# Designing a nanobody against a Flavobacterium AraC family regulator

The target is an AraC family transcriptional regulator from Flavobacterium, possibly a single domain of it.

Target sequence: MFLRTEIFPRTILAGNSIKMSFADNRSFELWSGFMPKRKKLANVRRNDLFSLQTYPKGFDFSDATREFTKWAGAAVNPEAEIPEDFKSIEIPEGKYAVFLHVGSGQTAAITFGHIFNHWLPNSGFELDDRPHFEILGAKYKNNDPDSEEEIFIPIR

Starting nanobody, numbered sequentially along the chain: QVQLQESGGGLVQAGGSLRLSCAASGRFDDFAVWGWFRQAPGKEREFVATIFNFFSPKYYTDSVKGRFTISRDNAKNTVYLQMNSLKPDDTAVYYCAANDGFNYFVISEKSYEYWGQGTQVTVSS

Predicted structure:
């Protein structure tokens, strides 16, 4: 469900990343490695966790075997020292279309399908070349049909 | 009760084309992933193609890549398989499959909860 457009501020994430594809989803491996270590992060700006994707230039979304980078992380203060177990990535300031997903991670693809195959083509917006991400907030529940998360799609 | 129904099979000469359709009934929501599988006489059922709901990414087994195209009609809860440059080795019963969630091995039969009854494709030399 579309919620709003929003200018999201420049944000530094600290976390882990993994290369994967739509056909070879490695999200469980990524989150299983990150979650036990996350308490080592100091100077976290917010309690929410971020699920983030960076796509190479010219990425072909129609090819399920194309590799991209997925991140699991938390927003940190810009000057925070990043522990050696983690890396950082910048979310540049920019405009996003924000959507609510209600459901488990297993049904998230239905929400994404609606966004990209229906909403975005009819919106008058275009994808921008910035990270895509989801914010896993207070209402997020792992593997739960009542879970809520916000999906941020970079638009211009 | 969700049911998948294939159509569009038949007899075709080698080098010809067919378009298979698979429509879902008994639900209004789209699936997270659709797949096509085929089973030749005396062989195990094998993966052919898959399409995901979001971005509509596609994956094909090597033997059909460049000849077959999977596609979706978002409005009709329907998936298609356009089969061009058909070969006698493509002769099989073709099954449509679907699942509500992702599985990390979408080429595996075990990743799909819903299955059609199959449609026969016969390619003559």
């Amino acid at each position: 469900m579309f919620l709003r457009t929003e200018i999201f501020p420049r944000t530094i994430l600290a976390g882990n990343s993994i290369k994967m594809s739509f056909a070879d989803n490695r999200s469980f491996e990524l989150w299983s490695g990150f979650m036990p270590k996350r308490k080592k992060l100091a100077n976290v700006r917010r309690n929410d966790l971020f699920s983030l994707q960076t796509y190479p230039k010219g990425f072909d979304f129609s090819d399920a075997t194309r590799e991209f980078t997925k991140w699991a992380g938390a927003a940190v203060n810009p000057e925070a020292e990043i522990p050696e177990d983690f890396k950082s990535i910048e979310i540049p300031e920019g405009k996003y279309a924000v959507f609510l997903h209600v459901g488990s991670g297993q049904t998230a693809a239905i929400t994404f399908g609606h966004i990209f195959n229906h909403w975005l083509p009819n919106s008058g917006f275009e994808l921008d070349d910035r990270p895509h991400f989801e914010i896993l907030g207070a209402k997020y529940k792992n593997n739960d049909p009542d879970s809520e998360e916000e999906i941020f799609i970079p638009i211009r | 009760q969700v049911q998948l129904q294939e159509s569009g099979g038949g007899l075709v000469q080698a080098g010809g084309s067919l378009r298979l359709s698979c429509a879902a009934s008994g639900r209004f929501d789209d699936f997270a992933v659709w797949g096509w599988f085929r089973q030749a006489p005396g062989k195990e059922r094998e993966f052919v193609a898959t399409i995901f709901n979001f971005f509509s990414p596609k994956y094909y087994t090597d033997s059909v890549k460049g000849r077959f195209t999977i596609s979706r009609d978002n409005a009709k809860n329907t998936v298609y398989l356009q089969m061009n440059s058909l070969k006698p080795d493509d002769t099989a019963v073709y099954y449509c499959a679907a699942n509500d969630g992702f599985n990390y091995f979408v080429i595996s039969e075990k990743s799909y909860e819903y299955w059609g009854q199959g449609t026969q494709v016969t390619v003559s030399s």

All structures and outcomes here are computed predictions, with no binding measurements behind them.

## The CDR2 loop

Q: Binder Tyr59 lies at the end of CDR2. What does Tyr59→Trp do?

A: It is predicted to be harmful. Tyrosine rests against target Thr65, whereas the tryptophan variant cannot be placed reliably on the target. The larger ring may fit poorly there. The starting design remains the incumbent, the best design so far.

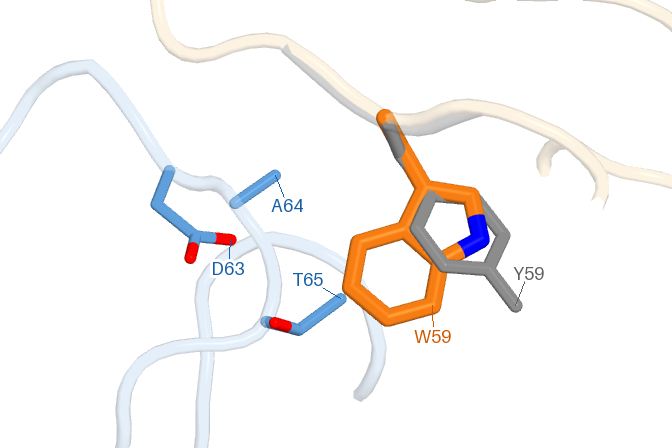
Tyr59→Trp laid onto the earlier pose near target Asp63, Ala64 and Thr65, with the old side chain gray, the new one orange and target residues blue. These views use one predicted model apiece and draw its polar contacts as dashes; a bond that most other predictions lack is treated as absent in the text.

Q: What follows from Phe52→Gly, at the other end of CDR2?

A: Computed binding goes down. Binder Phe52 packs against target Phe22 and Ala64, and without its ring no dependable binding mode emerges. Glycine probably leaves this hydrophobic patch uncovered, and Phe52 stays.

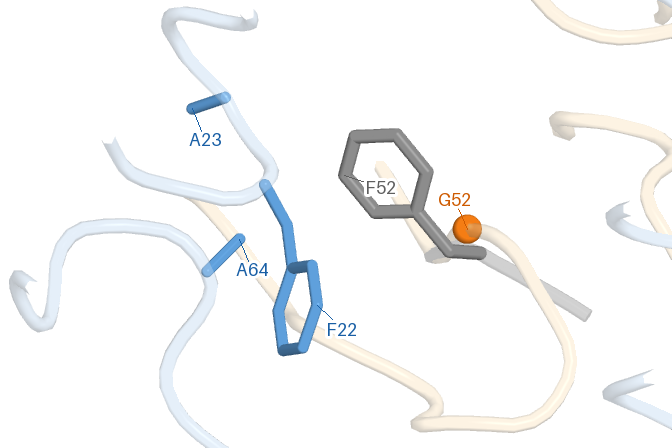
Phe52→Gly laid onto the earlier pose near target Phe22, Ala23 and Ala64.

Q: How does Ser56→Gly, in the middle of the loop, fare?

A: The variant is expected to be a weaker binder. Serine only grazes target Phe61, Ser62 and Asn117, so its contacts hardly explain why the variant's placement becomes uncertain. Glycine may make the loop too flexible. Ser56 is retained.

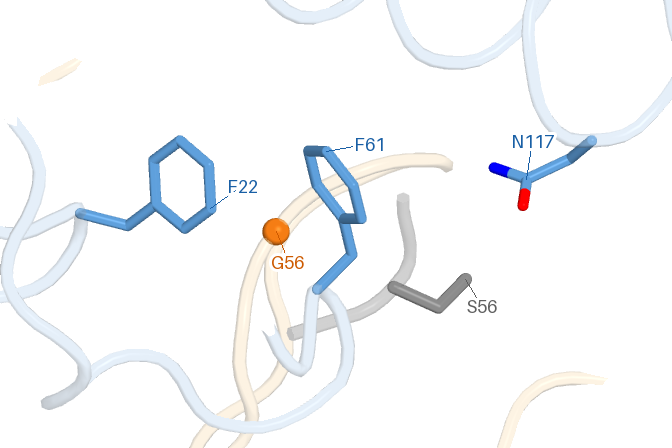
Ser56→Gly laid onto the earlier pose near target Phe22, Phe61 and Asn117.

Q: What if Phe52→Tyr and Ser56→His are made together?

A: The pair is predicted to destabilize the complex and is dropped. Tyrosine adds a hydroxyl to the ring that met target Phe22 and Ala64, while histidine adds bulk where serine scarcely reached the target. No trustworthy pose results, and either mutation could be responsible.

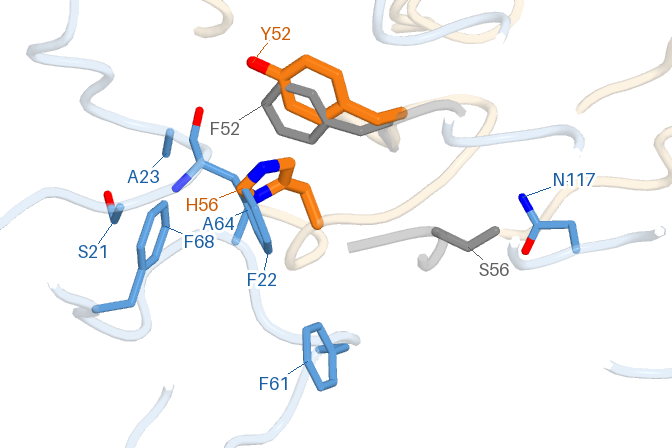
Phe52→Tyr and Ser56→His laid onto the earlier pose near target Phe22, Phe61, Ala64 and Asn117.

Q: What is the effect of Phe55→Thr, also in CDR2?

A: It is a predicted loss. Binder Phe55 lies against two target rings, Phe61 and Phe116, and the threonine variant finds no clear placement. A small polar side chain probably cannot fill this aromatic site, and Phe55 remains.

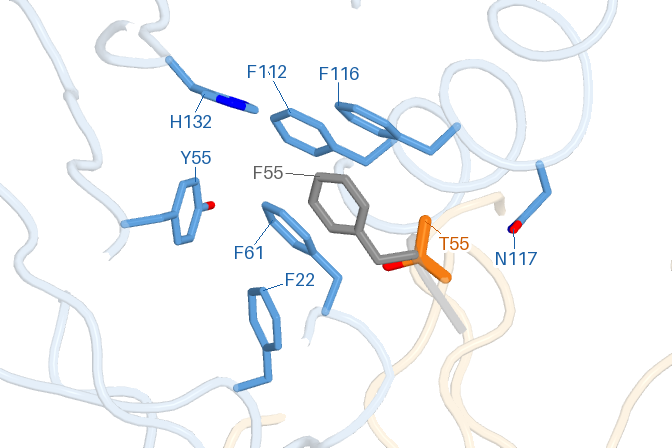
Phe55→Thr laid onto the earlier pose near target Phe22, Phe61, Phe112 and Phe116.

## CDR3 and the target helix

Q: In CDR3, Phe102→Tyr adds a single hydroxyl. What happens?

A: Computed binding falls. Phenylalanine contacts Ala109 in a target helix, but with tyrosine the complex is poorly defined. Burying a hydroxyl against a nonpolar surface may be costly. The incumbent is unchanged.

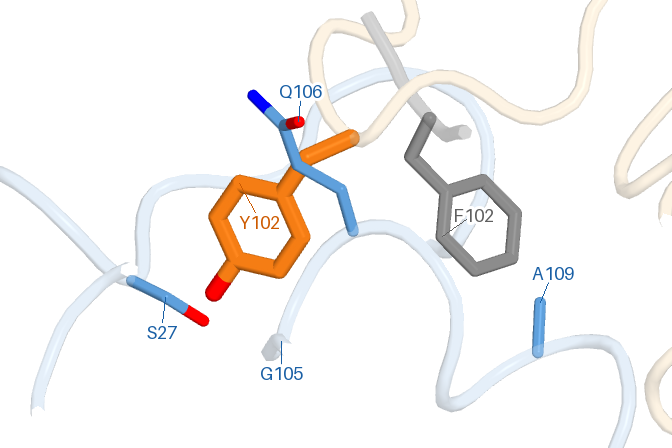
Phe102→Tyr laid onto the earlier pose near target Ser27, Gly105, Gln106 and Ala109.

## Along the target loops

Q: What comes of pairing Pro57→Ala with Tyr59→His in CDR2?

A: Together they are predicted to be helpful, and this variant becomes the incumbent. Proline touched target Phe22, Phe61, Ser62 and Ala64, of which alanine keeps Phe22 and Ala64. Histidine rests on target Thr65 as tyrosine did.

Over in CDR3, binder Val106 gains a backbone hydrogen bond with the backbone of target Ala23. This suggests that the nanobody settles a little differently, though neither mutation can be credited alone.

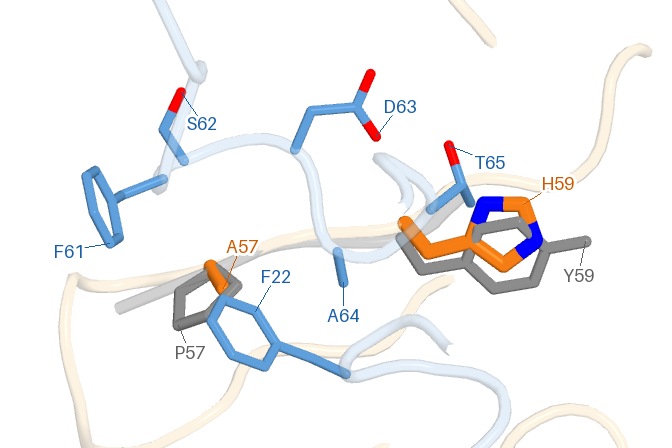
Pro57→Ala and Tyr59→His with target Phe22 and the stretch from Phe61 to Thr65.

Q: How does the design respond to Tyr104→Lys in CDR3?

A: Computed binding goes up, and Lys104 is carried forward. Tyrosine only brushed target Ala23, Asn25 and Gln106, whereas lysine forms a hydrogen bond with Asn25. That bond joins the two backbones, so the flexible side chain may help indirectly, by letting the main chain approach.

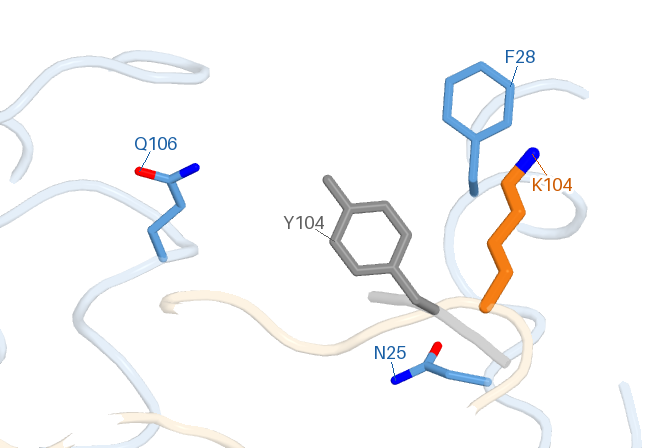
Tyr104→Lys with target Asn25, Phe28 and Gln106.

Q: Back in CDR2, what does Phe52→Trp bring?

A: It brings a large predicted loss and is discarded. In the incumbent, binder Phe52 nestles against target Phe22, Ala23 and Ala64, while the tryptophan variant has no reliable pose. Since glycine also did poorly, the site seems to need a side chain that fills it without crowding it.

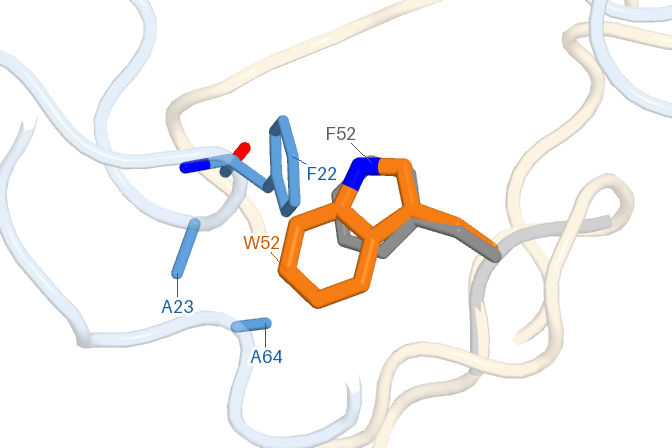
Phe52→Trp laid onto the earlier pose near target Phe22, Ala23 and Ala64.

Q: What about Lys104→His in CDR3?

A: It is predicted to be harmful, so lysine stays. Both residues make the same backbone hydrogen bond with target Asn25, so the contacts do not explain the difference. Lysine's charge or flexibility may matter.

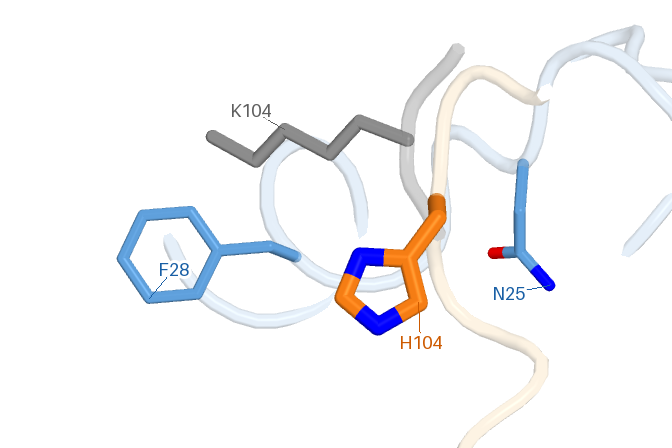
Lys104→His with target Asn25 and Phe28.

Q: One position earlier, what does Asn103→Pro do?

A: It is predicted to stabilize the complex greatly, giving a new incumbent. Asparagine made only glancing contact with target Asn25, and proline merely skims Asn25 and Phe22. Binder Phe52 even loses its packing against target Ala23.

These contacts do not account for the gain. Proline restricts the backbone, so one plausible explanation is that it holds CDR3 in a shape suited to the target.

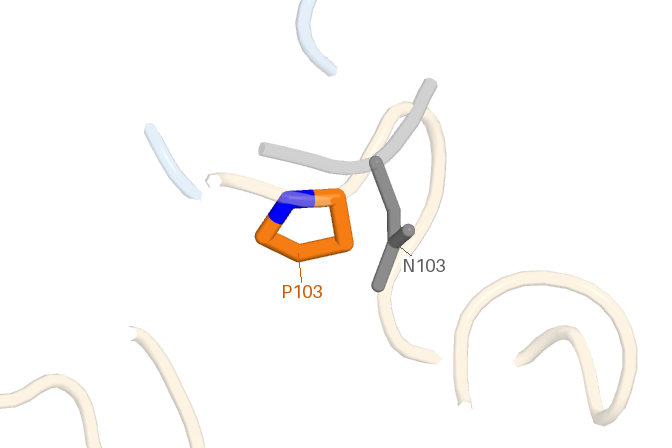
Close-up of Asn103→Pro in the binder.

## Around the target's aromatic patch

Q: How do Phe52→Leu and Phe55→Trp fare together in CDR2?

A: The variant is expected to be a weaker binder and is set aside. Leucine keeps target Phe22 but loses Ala64. Tryptophan retains target Phe61 and Phe116 and adds Phe22 and Leu127, while binder Phe54 picks up target Phe112.

More contacts evidently need not mean a better fit. Leucine may underfill its site or tryptophan may strain the loop, but this variant cannot separate the two.

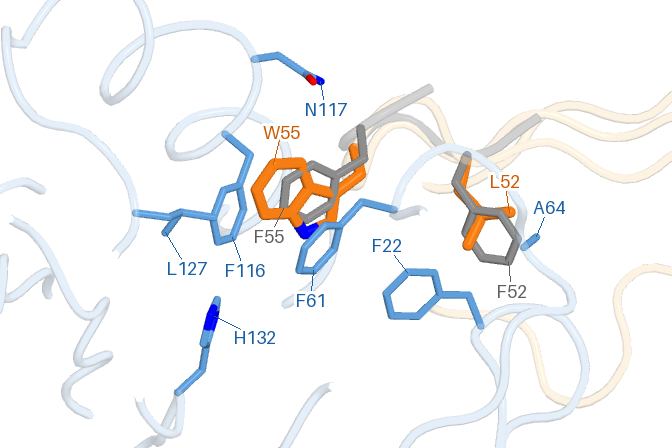
Phe52→Leu and Phe55→Trp with target Phe22, Phe61, Ala64, Phe116 and Leu127.

Q: What is the effect of Ser56→Ala in the same loop?

A: It is predicted to be harmless, with computed binding about level, and the incumbent keeps serine. Either residue only grazes target Ser62. The hydroxyl appears dispensable, which fits the idea that glycine's earlier cost came from flexibility.

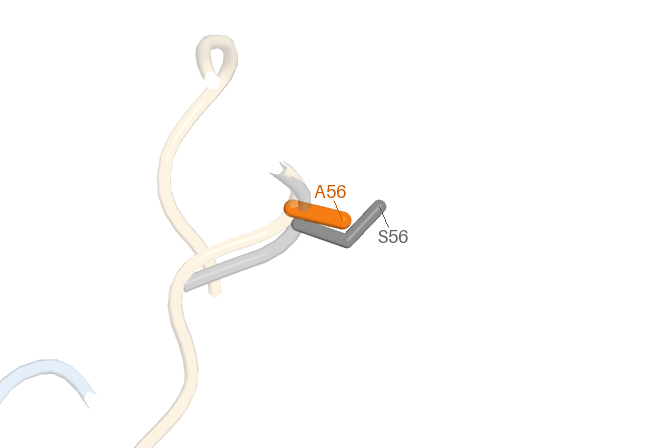
Close-up of Ser56→Ala in the binder.

Q: Two positions along, what follows from Lys58→Ile?

A: Computed binding drops sharply, and lysine is kept. The backbone of binder Lys58 hydrogen bonds with the backbones of target Ser62 and Ala64, whereas the isoleucine variant cannot be placed with confidence. Isoleucine has the same backbone groups, but its branched side chain may disturb their alignment, or the lost charge may matter.

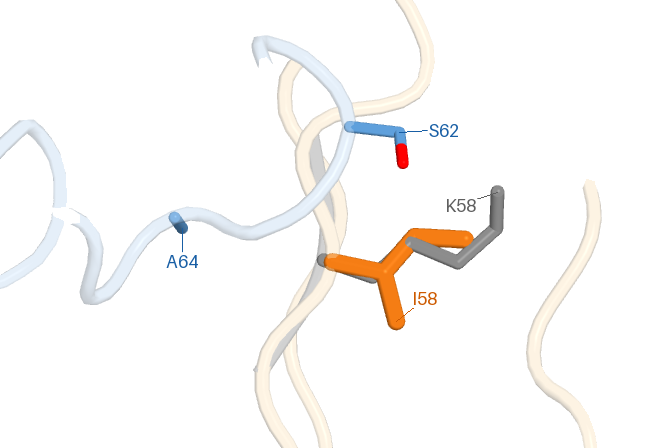
Lys58→Ile laid onto the earlier pose near target Ser62 and Ala64.

Q: What happens with Phe54→Val in CDR2 and Phe105→Arg in CDR3?

A: The pair yields a predicted gain, and both mutations are kept. Binder Phe54 lay against target Phe22, while valine instead meets Phe112 and Phe116 on the helix. Binder Phe105 packed against target Asp24, whereas arginine only brushes Ala23 and Asp24. Binder Asn53 also gains a hydrogen bond to target Asn117.

Valine may let CDR2 sit more snugly on the helix. Arginine may suit the nearby acidic residue, although no salt bridge appears. Their separate contributions are unknown.

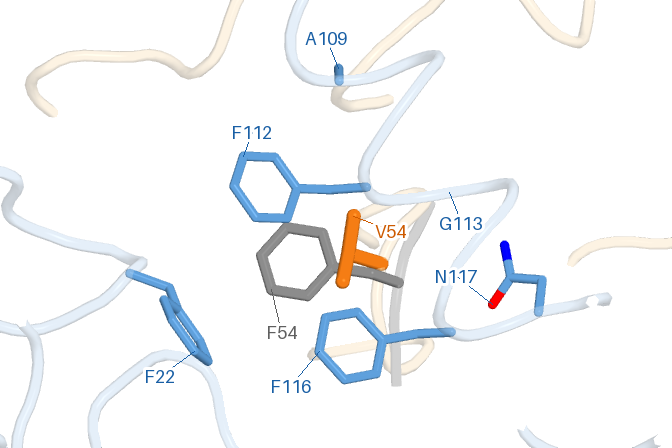
Phe54→Val with target Phe22, Ala109, Phe112, Gly113, Phe116 and Asn117.

## The whole interface

The best design combines Phe54→Val, Pro57→Ala, Tyr59→His, Asn103→Pro, Tyr104→Lys and Phe105→Arg. It is expected to be a much stronger binder than the starting nanobody, and its interface is modelled with confidence.

Final sequence: QVQLQESGGGLVQAGGSLRLSCAASGRFDDFAVWGWFRQAPGKEREFVATIFNVFSAKHYTDSVKGRFTISRDNAKNTVYLQMNSLKPDDTAVYYCAANDGFPKRVISEKSYEYWGQGTQVTVSS

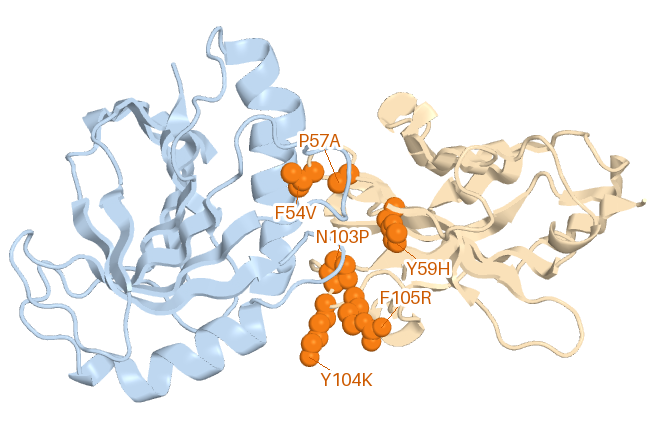
The final complex, with the target pale blue, the binder pale orange and the side chains that differ from the start as orange spheres.

The predictions favor a binder that covers the target's aromatic patch with well-fitted hydrophobic side chains. Binder Phe52 lies on target Phe22 and Ala64, and binder Phe55 on target Phe22, Phe61 and Phe116. Along the helix, binder Phe102 covers target Ala108, Ala109 and Phe112, while binder Asp30 in CDR1 touches target Ile110. The binder's smaller Val54, Ala57 and His59 are favored too, as is Arg105, though each was tested only within a pair.

Hydrogen bonds accompany this packing. Binder Lys58 pairs backbones with target Ser62 and Ala64, binder Lys104 with target Asn25, and binder Val106 with target Ala23, while binder Asn53 bonds to target Asn117. Among the residues tried, the predictions prefer lysine at binder positions 58 and 104, serine or alanine at 56, and especially proline at 103.

They argue most strongly against tryptophan at binder position 52 and isoleucine at 58. They also disfavor glycine at 52 or 56, threonine at 55, tryptophan at 59, tyrosine at 102 and histidine at 104.